Researcher: The target is the Activator of Hsp90 ATPase homologue 1/2-like C-terminal domain-containing protein from Actinomycetota.

Target sequence: MSTTAVEAIRKTVLVDFTPAEAFDLFTARIASWWPVRTHSYGGDDVTSVVLEPRVGGRLYEVTDKGEQDWGSVLAWEPPHRLLLDWQIGEACGTEVEVTFEPEGPGARVVLEHRGFGESDPRERYAGGWDVVLAPFVESASKKD

Starting minibinder sequence: SRIILGDVEVDDENIDEAAEEIADQIIEMVKEHGKDAPRDVRKKYMLLGFPGSLEDAIKFLDIVEKYIKTGNEEEFYRDLRELLEKLLQ

A model of the two together, with the target as the first chain:
């Protein structure tokens, strides 16, 4: 048996949005930026992505054939902290924590994906978060 | 340099063997699920695990979908190997 914890993936991005605006973009407006063509079960068939704003809420994609869960909400602490039970693919049984703190006029957003076992190839997920977070940062870069 | 695509580690030393293994995995998905194989591909290789840019991820799916339409295994292997070579840059 192995009890050795695998090191978490940690990504930090700086955005122009305040913590509250970034939290809202990441959660309520996740469908506006998440790259569903490549990073979903349904691909081009996906019509929405929904994150329910409460502990025990679901994070899921929608197609005309139904819903497919990505995870559930373990902590809902707007505007500063979100914790998800991550149920996607082979990362099932891990956690994603996202924090939002003031940084100058904007926010520092830290994503931590943790709970990998020794048999989980965590390195394949590190690059994936860079890909996913790029459109988030772009969407959070300008206010009018 | 090295990358991990799905459950396959790829580097300059093993790229031919890695491309064959990944291609074989996807060919089996296509044999089993036909035109629905892209769902399996996204699940195994792409949901937060893809080792490249979004543009590279789109290219990977295009390569798979082309294989589904043509059935050309040789072309699929060559296209996949070429993408892996780019990803190792």
């Amino acid at each position: 048996m192995s009890t050795t914890a695998v090191e978490a993936i940690r990504k930090t991005v700086l955005v122009d949005f305040t913590p509250a605006e970034a939290f809202d973009l990441f959660t309520a407006r996740i469908a506006s930026w998440w790259p569903v063509r490549t990073h979903s079960y349904g691909g081009d068939d996906v019509t929405s992505v929904v994150l329910e704003p409460r502990v025990g809420g679901r994070l899921y994609e929608v197609t005309d054939k139904g819903e497919q869960d990505w995870g559930s909400v373990l902590a809902w602490e707007p505007p500063h902290r979100l914790l998800l039970d991550w149920q996607i693919g082979e990362a099932c049984g891990t956690e994603v924590e996202v924090t939002f703190e003031p940084e100058g006029p904007g926010a520092r957003v830290v994503l931590e994906h943790r709970g990998f076992g020794e048999s989980d190839p965590r390195e394949r997920y590190a690059g994936g978060w860079d890909v996913v977070l790029a459109p988030f940062v772009e969407s959070a870069s300008k206010k009018d | 340099s090295r990358i991990i695509l799905g459950d396959v580690e790829v580097d300059d030393e093993n790229i031919d063997e890695a491309a064959e293994e990944i291609a074989d995995q996807i060919i089996e998905m296509v044999k089993e699920h036909g035109k629905d194989a892209p769902r399996d591909v996204r699940k195994k290789y792409m949901l937060l695990g893809f080792p490249g840019s979004l543009e590279d991820a789109i290219k990977f799916l295009d390569i798979v979908e082309k294989y589904i339409k043509t059935g050309n295994e040789e072309e699929f292997y060559r296209d996949l190997r070429e993408l892996l070579e780019k990803l190792l840059q």

Modeller: Every structure and binding effect here, however plausible, is computed rather than measured.

Researcher: What happens with L47V in the binder's second helix, together with A57K in its third?

Modeller: That mutant is a far poorer predicted binder than the starting design. Binder L47 originally rests against target H39, S40, Y41 and I88, and A57 against target T38. With a shorter side chain at one site and a long, charged one at the other, the model cannot place the binder reliably. Either replacement could be responsible.

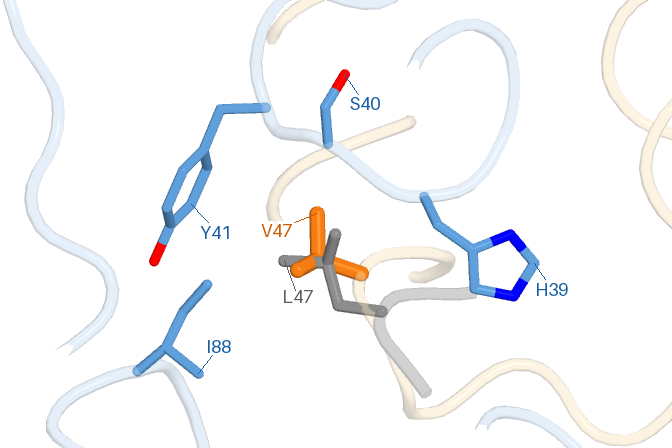
L47V beside target H39, S40, Y41 and I88, with the old side chain gray, the new one orange and target residues blue. In every panel, a dashed line is a polar contact in that particular model; only those that persist from model to model count as bonds in the text.

Researcher: What about I58F, in the third helix?

Modeller: It underperforms in silico. The isoleucine only grazes target R37 and T38, while phenylalanine lies against both. The extra contact brings no benefit, and the contacts alone do not explain the decline. The starting design remains the current lead.

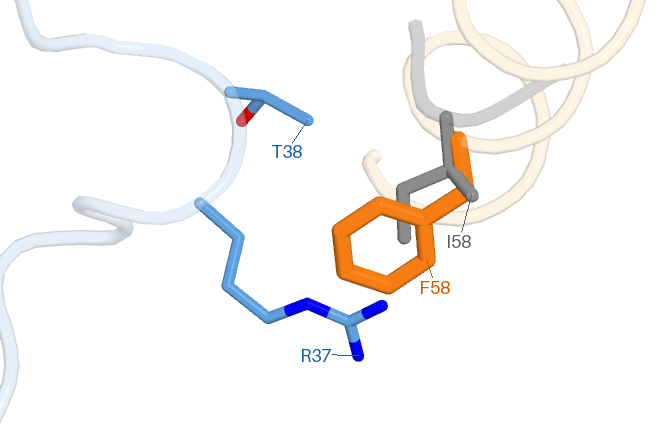
I58F with target R37 and T38.

Researcher: And L48V, in the loop after the second helix?

Modeller: Predicted affinity is about the same, so the replacement is not kept. The leucine reaches a largely aromatic patch of target W34, W86, Y125, W129 and V132, of which valine retains only Y125. That hydrophobic contact looks important but apparently contributes little overall.

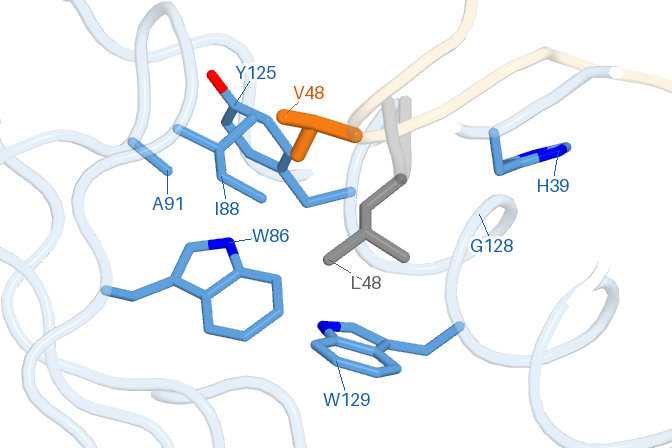
L48V with target residues including W86, Y125 and W129.

Researcher: How does L47A fare?

Modeller: The mutant is much less likely to bind, by the model. Cutting leucine back to a methyl group removes most of the side chain that meets target H39, S40, Y41 and I88, and no dependable binding arrangement emerges. I infer that this site needs bulk to anchor the second helix.

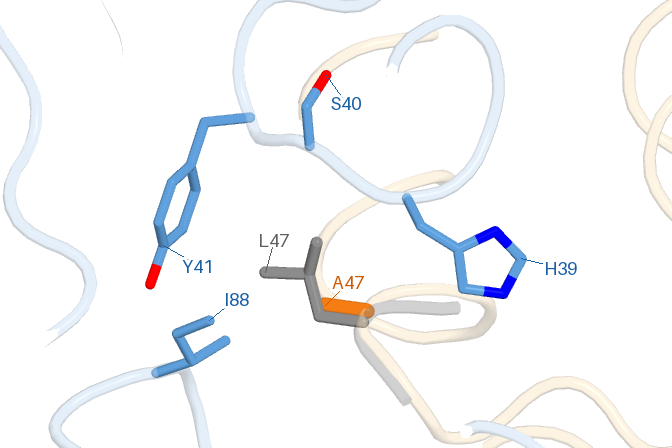
L47A with target H39, S40, Y41 and I88.

Researcher: What does A57I do?

Modeller: It is expected to be a weaker binder. Isoleucine still meets target T38, but binder R42 loses its contact with that threonine. Farther away, binder R2 loses a salt bridge to target E123, and binder G6 a backbone hydrogen bond to target R124. Binder D36 does gain a salt bridge to target K65. The branched side chain may be nudging the whole binder out of position.

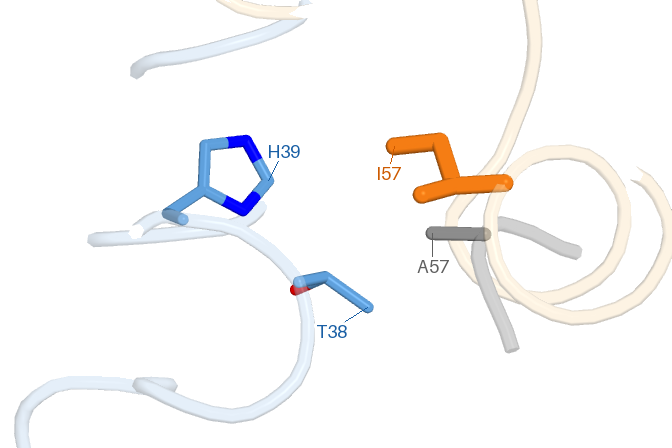
A57I with target T38 and H39.

Researcher: Suppose L47K is combined with L61W, in the third helix.

Modeller: Predicted affinity is lower. Lysine still lies along target S40, Y41 and I88 but gives up H39. Tryptophan keeps the leucine's contact with target R37 and loses T38. Binder R39 also loses its hydrogen bond to target Q68, and binder E65 comes near the like-charged target D44. A charge may suit position 47 poorly, though its effect cannot be separated from the tryptophan's.

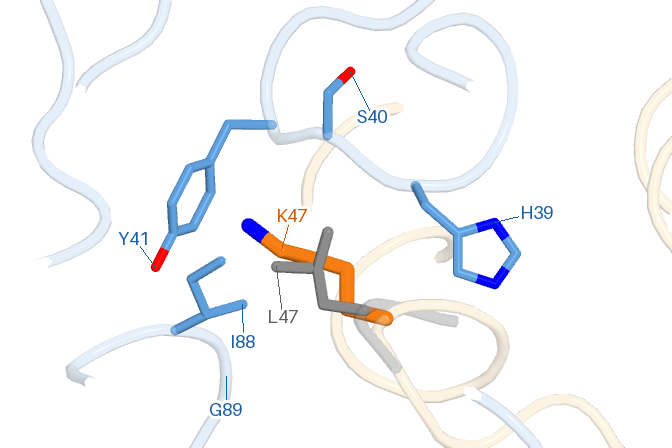
L47K with target H39, S40, Y41 and I88.

Researcher: What about A57K by itself?

Modeller: It underperforms badly in silico. Where alanine fits against target T38, lysine leaves the model without a credible complex, probably for lack of room. This replacement is enough to account for the first mutant's result, so that mutant says little about valine at 47.

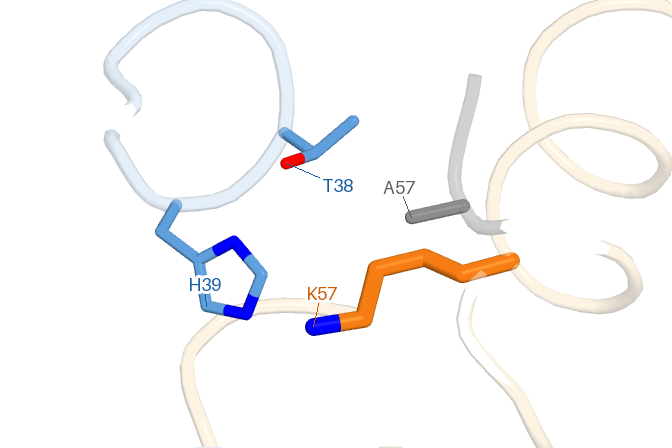
A57K with target T38 and H39.

Researcher: What comes of L47F?

Modeller: This mutant is a better predicted binder and becomes the current lead. Phenylalanine keeps the leucine's contacts with target H39, S40, Y41 and I88 and extends to W70. Neighbouring binder L48 now touches target I88 too. A broad nonpolar ring plausibly fills this aromatic-lined site more completely, which agrees with the large loss on shrinking it to alanine.

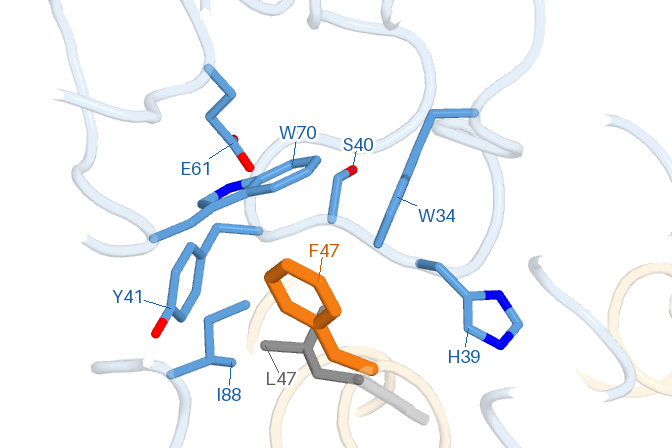
L47F with target residues including H39, Y41, W70 and I88.

Researcher: With F47 in place, how does A57I behave?

Modeller: It is a poorer predicted binder than the current lead. Position 57 still touches target T38, but binder R42 shifts from T38 toward target S40 and Y41, losing its hydrogen bond to the S40 backbone. The salt bridge from binder R2 to target E123 again gives way, while binder D36 pairs with target K65. The ring at 47 does not seem to make extra bulk here acceptable.

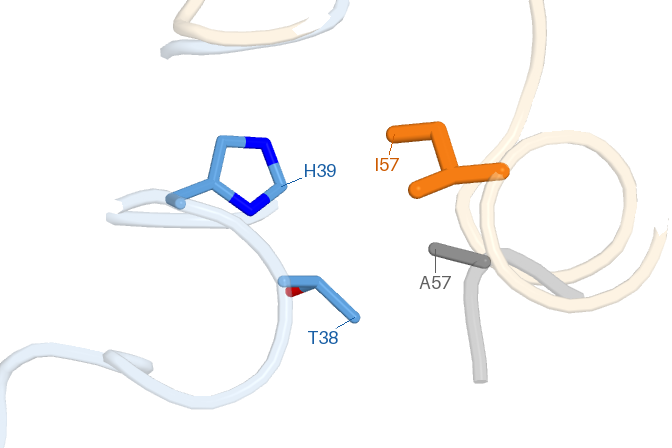
A57I in the F47 binder, with target T38 and H39.

Researcher: And F50Q, in the loop between the second and third helices?

Modeller: Predicted affinity is essentially unchanged, and F50 stays. The phenylalanine only skims target G127, G128 and V131. Glutamine brushes those as well as H39 and R124, while binder R42 loses touch with target G42. Since an aromatic ring and a polar amide do equally well, this position probably bears little load.

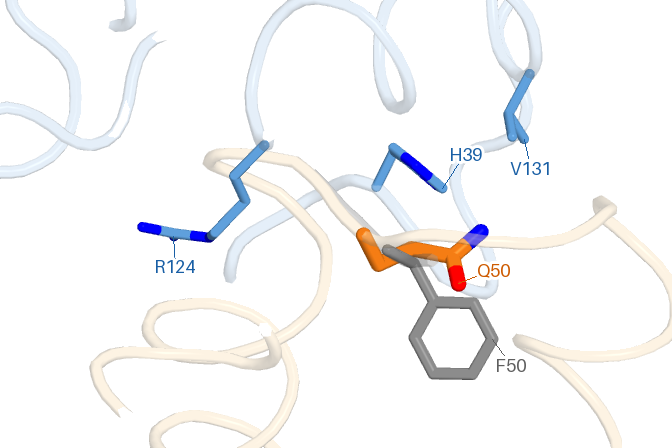
F50Q with target H39, R124 and V131.

Researcher: What about reversing a charge in the second helix with K43E?

Modeller: It outperforms the current lead in silico and takes its place. Both lysine and glutamate lie against target Y41, as either can through the nonpolar part of its side chain. No new salt bridge appears, so the contacts leave the gain unexplained. A more favorable overall charge balance is one possibility.

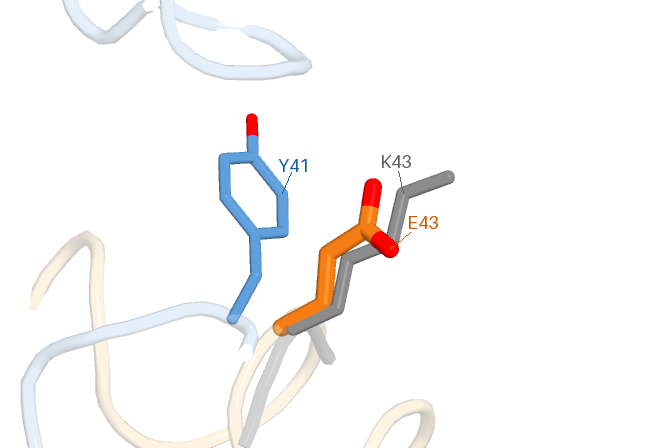
K43E with target Y41.

Researcher: The lead now carries F47 and E43. What if R2L, near the N-terminus, is added along with A57R?

Modeller: The mutant is expected to be a much weaker binder. Leucine cannot maintain the arginine's salt bridge to target E123 and makes no lasting contact. The new R57 touches target T38 and H39 and hydrogen bonds to H39. However, binder M46 loses its backbone hydrogen bond to that histidine, and binder R42 loses contact with target T38. Crowding at 57 would fit the earlier mutants, but R2L may contribute.

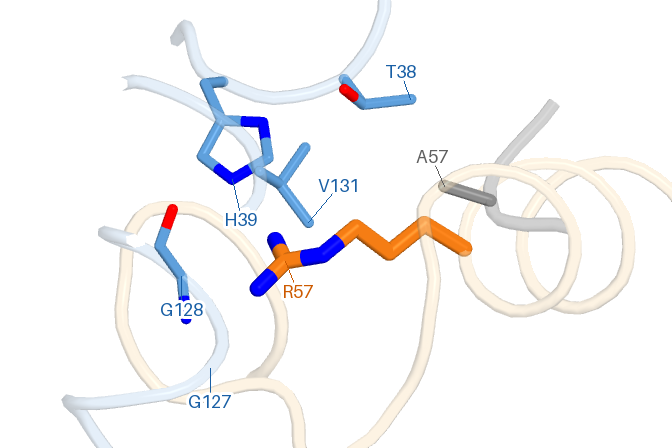
A57R with target residues including T38, H39 and V131.

Researcher: How about R42H, in the second helix?

Modeller: By the model, it is less likely to bind. The arginine lies along target T38, G42 and G43 and hydrogen bonds to the backbone of S40 and Y41. Histidine touches T38 and Y41 and keeps the S40 bond, but loses the one to Y41. Binder M46 also loses its backbone bond to target H39. Arginine's reach and multiple hydrogen bond donors appear better suited to this loop's exposed backbone.

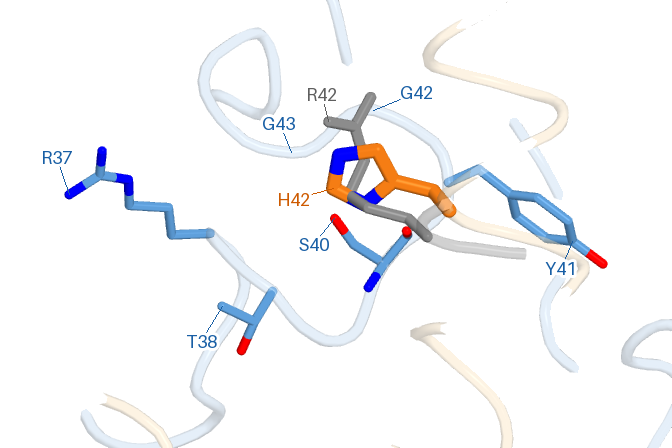
R42H with target T38, S40, Y41, G42 and G43.

Researcher: What happens when R2Y and A57V come together?

Modeller: Predicted affinity drops below that of the current lead. Tyrosine merely brushes target E123, where arginine forms a salt bridge. Valine contacts target H39 as well as T38. Binder I58 loses contact with target R37, while binder E65 gains a salt bridge to it, which suggests a shift of the third helix. This pair cannot show which replacement costs more.

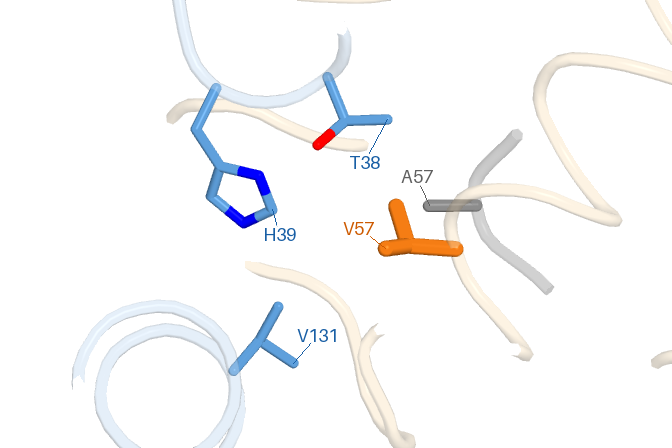
A57V with target T38, H39 and V131.

Researcher: And L48S together with L61M?

Modeller: That mutant is expected to be a stronger binder, and it becomes the current lead. In the previous lead, binder L48 rests against target I88, G89, E90 and Y125, whereas serine has only glancing contact with E90, R124 and Y125. At 61, leucine's contact with target T38 gives way to methionine's light touch on R37 and T38.

Binder M46 now lies against target H39 instead of hydrogen bonding to it. The contact of binder F47 with target W70 disappears, as does the salt bridge from binder R2 to target E123. These mostly lighter contacts do not explain the gain, and neither replacement can be credited alone. Like L48V, though, the result suggests that leucine is dispensable at 48.

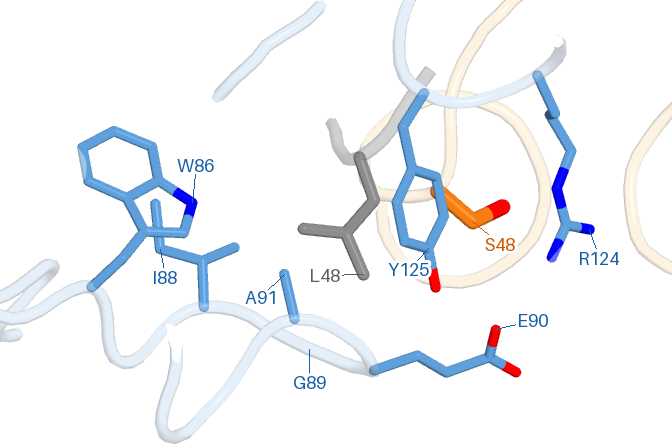
L48S with target residues including I88, E90, R124 and Y125.

Researcher: What does E65M, farther along the third helix, do to that lead?

Modeller: It makes a far poorer predicted binder. The glutamate is only loosely in touch with target R37, and methionine makes no consistent contact. Yet binder D62 loses its salt bridge to R37, and binder M46 its contact with target H39. Binder R2 and F47 regain target E123 and W70, without making up the loss. Negative charge at 65 may help hold this helix beside the arginine.

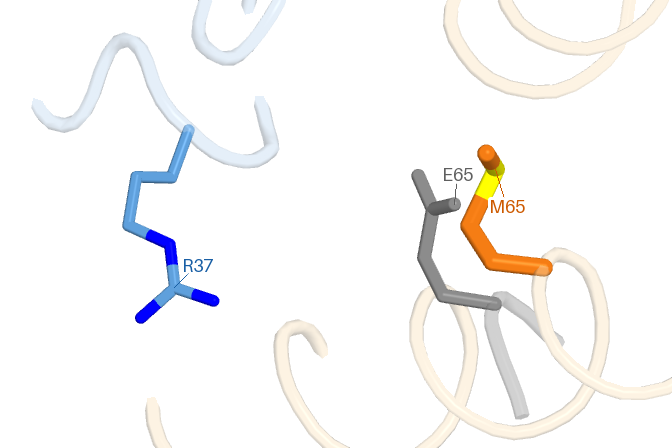
E65M with target R37.

Researcher: What about A57V alone on the current lead?

Modeller: Predicted affinity is much lower. Alanine touches target T38, and valine adds H39, with no other contact changes to explain so large a drop. Still, isoleucine, lysine, arginine and valine all accompany a decline here, so I infer that the helix approaches the target too closely for a larger side chain.

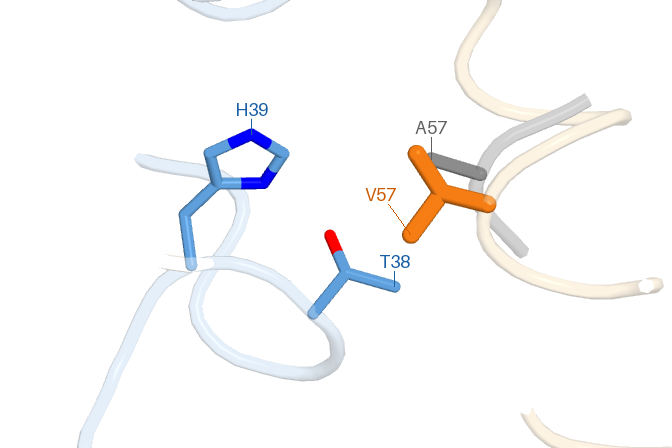
A57V in the S48 and M61 binder, with target T38 and H39.

Researcher: Which design comes out best overall?

Modeller: The one carrying K43E, L47F, L48S and L61M, which is a far better predicted binder than the starting design and has a confidently modelled interface.

Its sequence is: SRIILGDVEVDDENIDEAAEEIADQIIEMVKEHGKDAPRDVREKYMFSGFPGSLEDAIKFMDIVEKYIKTGNEEEFYRDLRELLEKLLQ

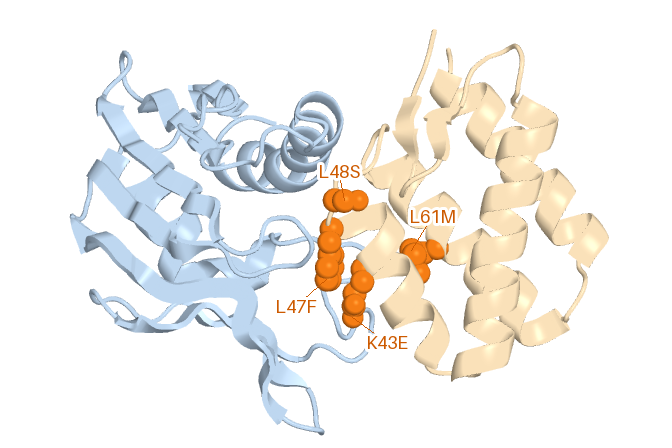
The whole final complex, with the target pale blue, the binder pale orange and side chains that differ from the start as orange spheres.

Researcher: What does this target want from a binder?

Modeller: The predictions favor a close fit around the target loop from P35 to G43. Binder position 47 needs a large nonpolar side chain against target H39, S40, Y41 and I88, with phenylalanine the best tried. They favor arginine at 42 to hydrogen bond with the loop's backbone, glutamate over lysine at 43 beside target Y41, and alanine at 57 against target T38. Near target R37, they favor keeping the binder's acidic pair, the salt-bridging D62 and nearby E65.

Other modelled contacts persist without being tested by replacement. Binder R39 meets target Y41 and Q68, M46 covers target T38 and H39, and L54 lies against target P35, V131 and P135. Binder I4 and the G6 backbone engage target R124.

Binder positions 48 and 50 appear tolerant, and S48 with M61 is favored as a pair. The predictions argue against enlarging 57, cutting 47 down to alanine, putting histidine at 42 or phenylalanine at 58, and trading the acid at 65 for methionine. Extra contact alone is a poor guide to predicted affinity on this target.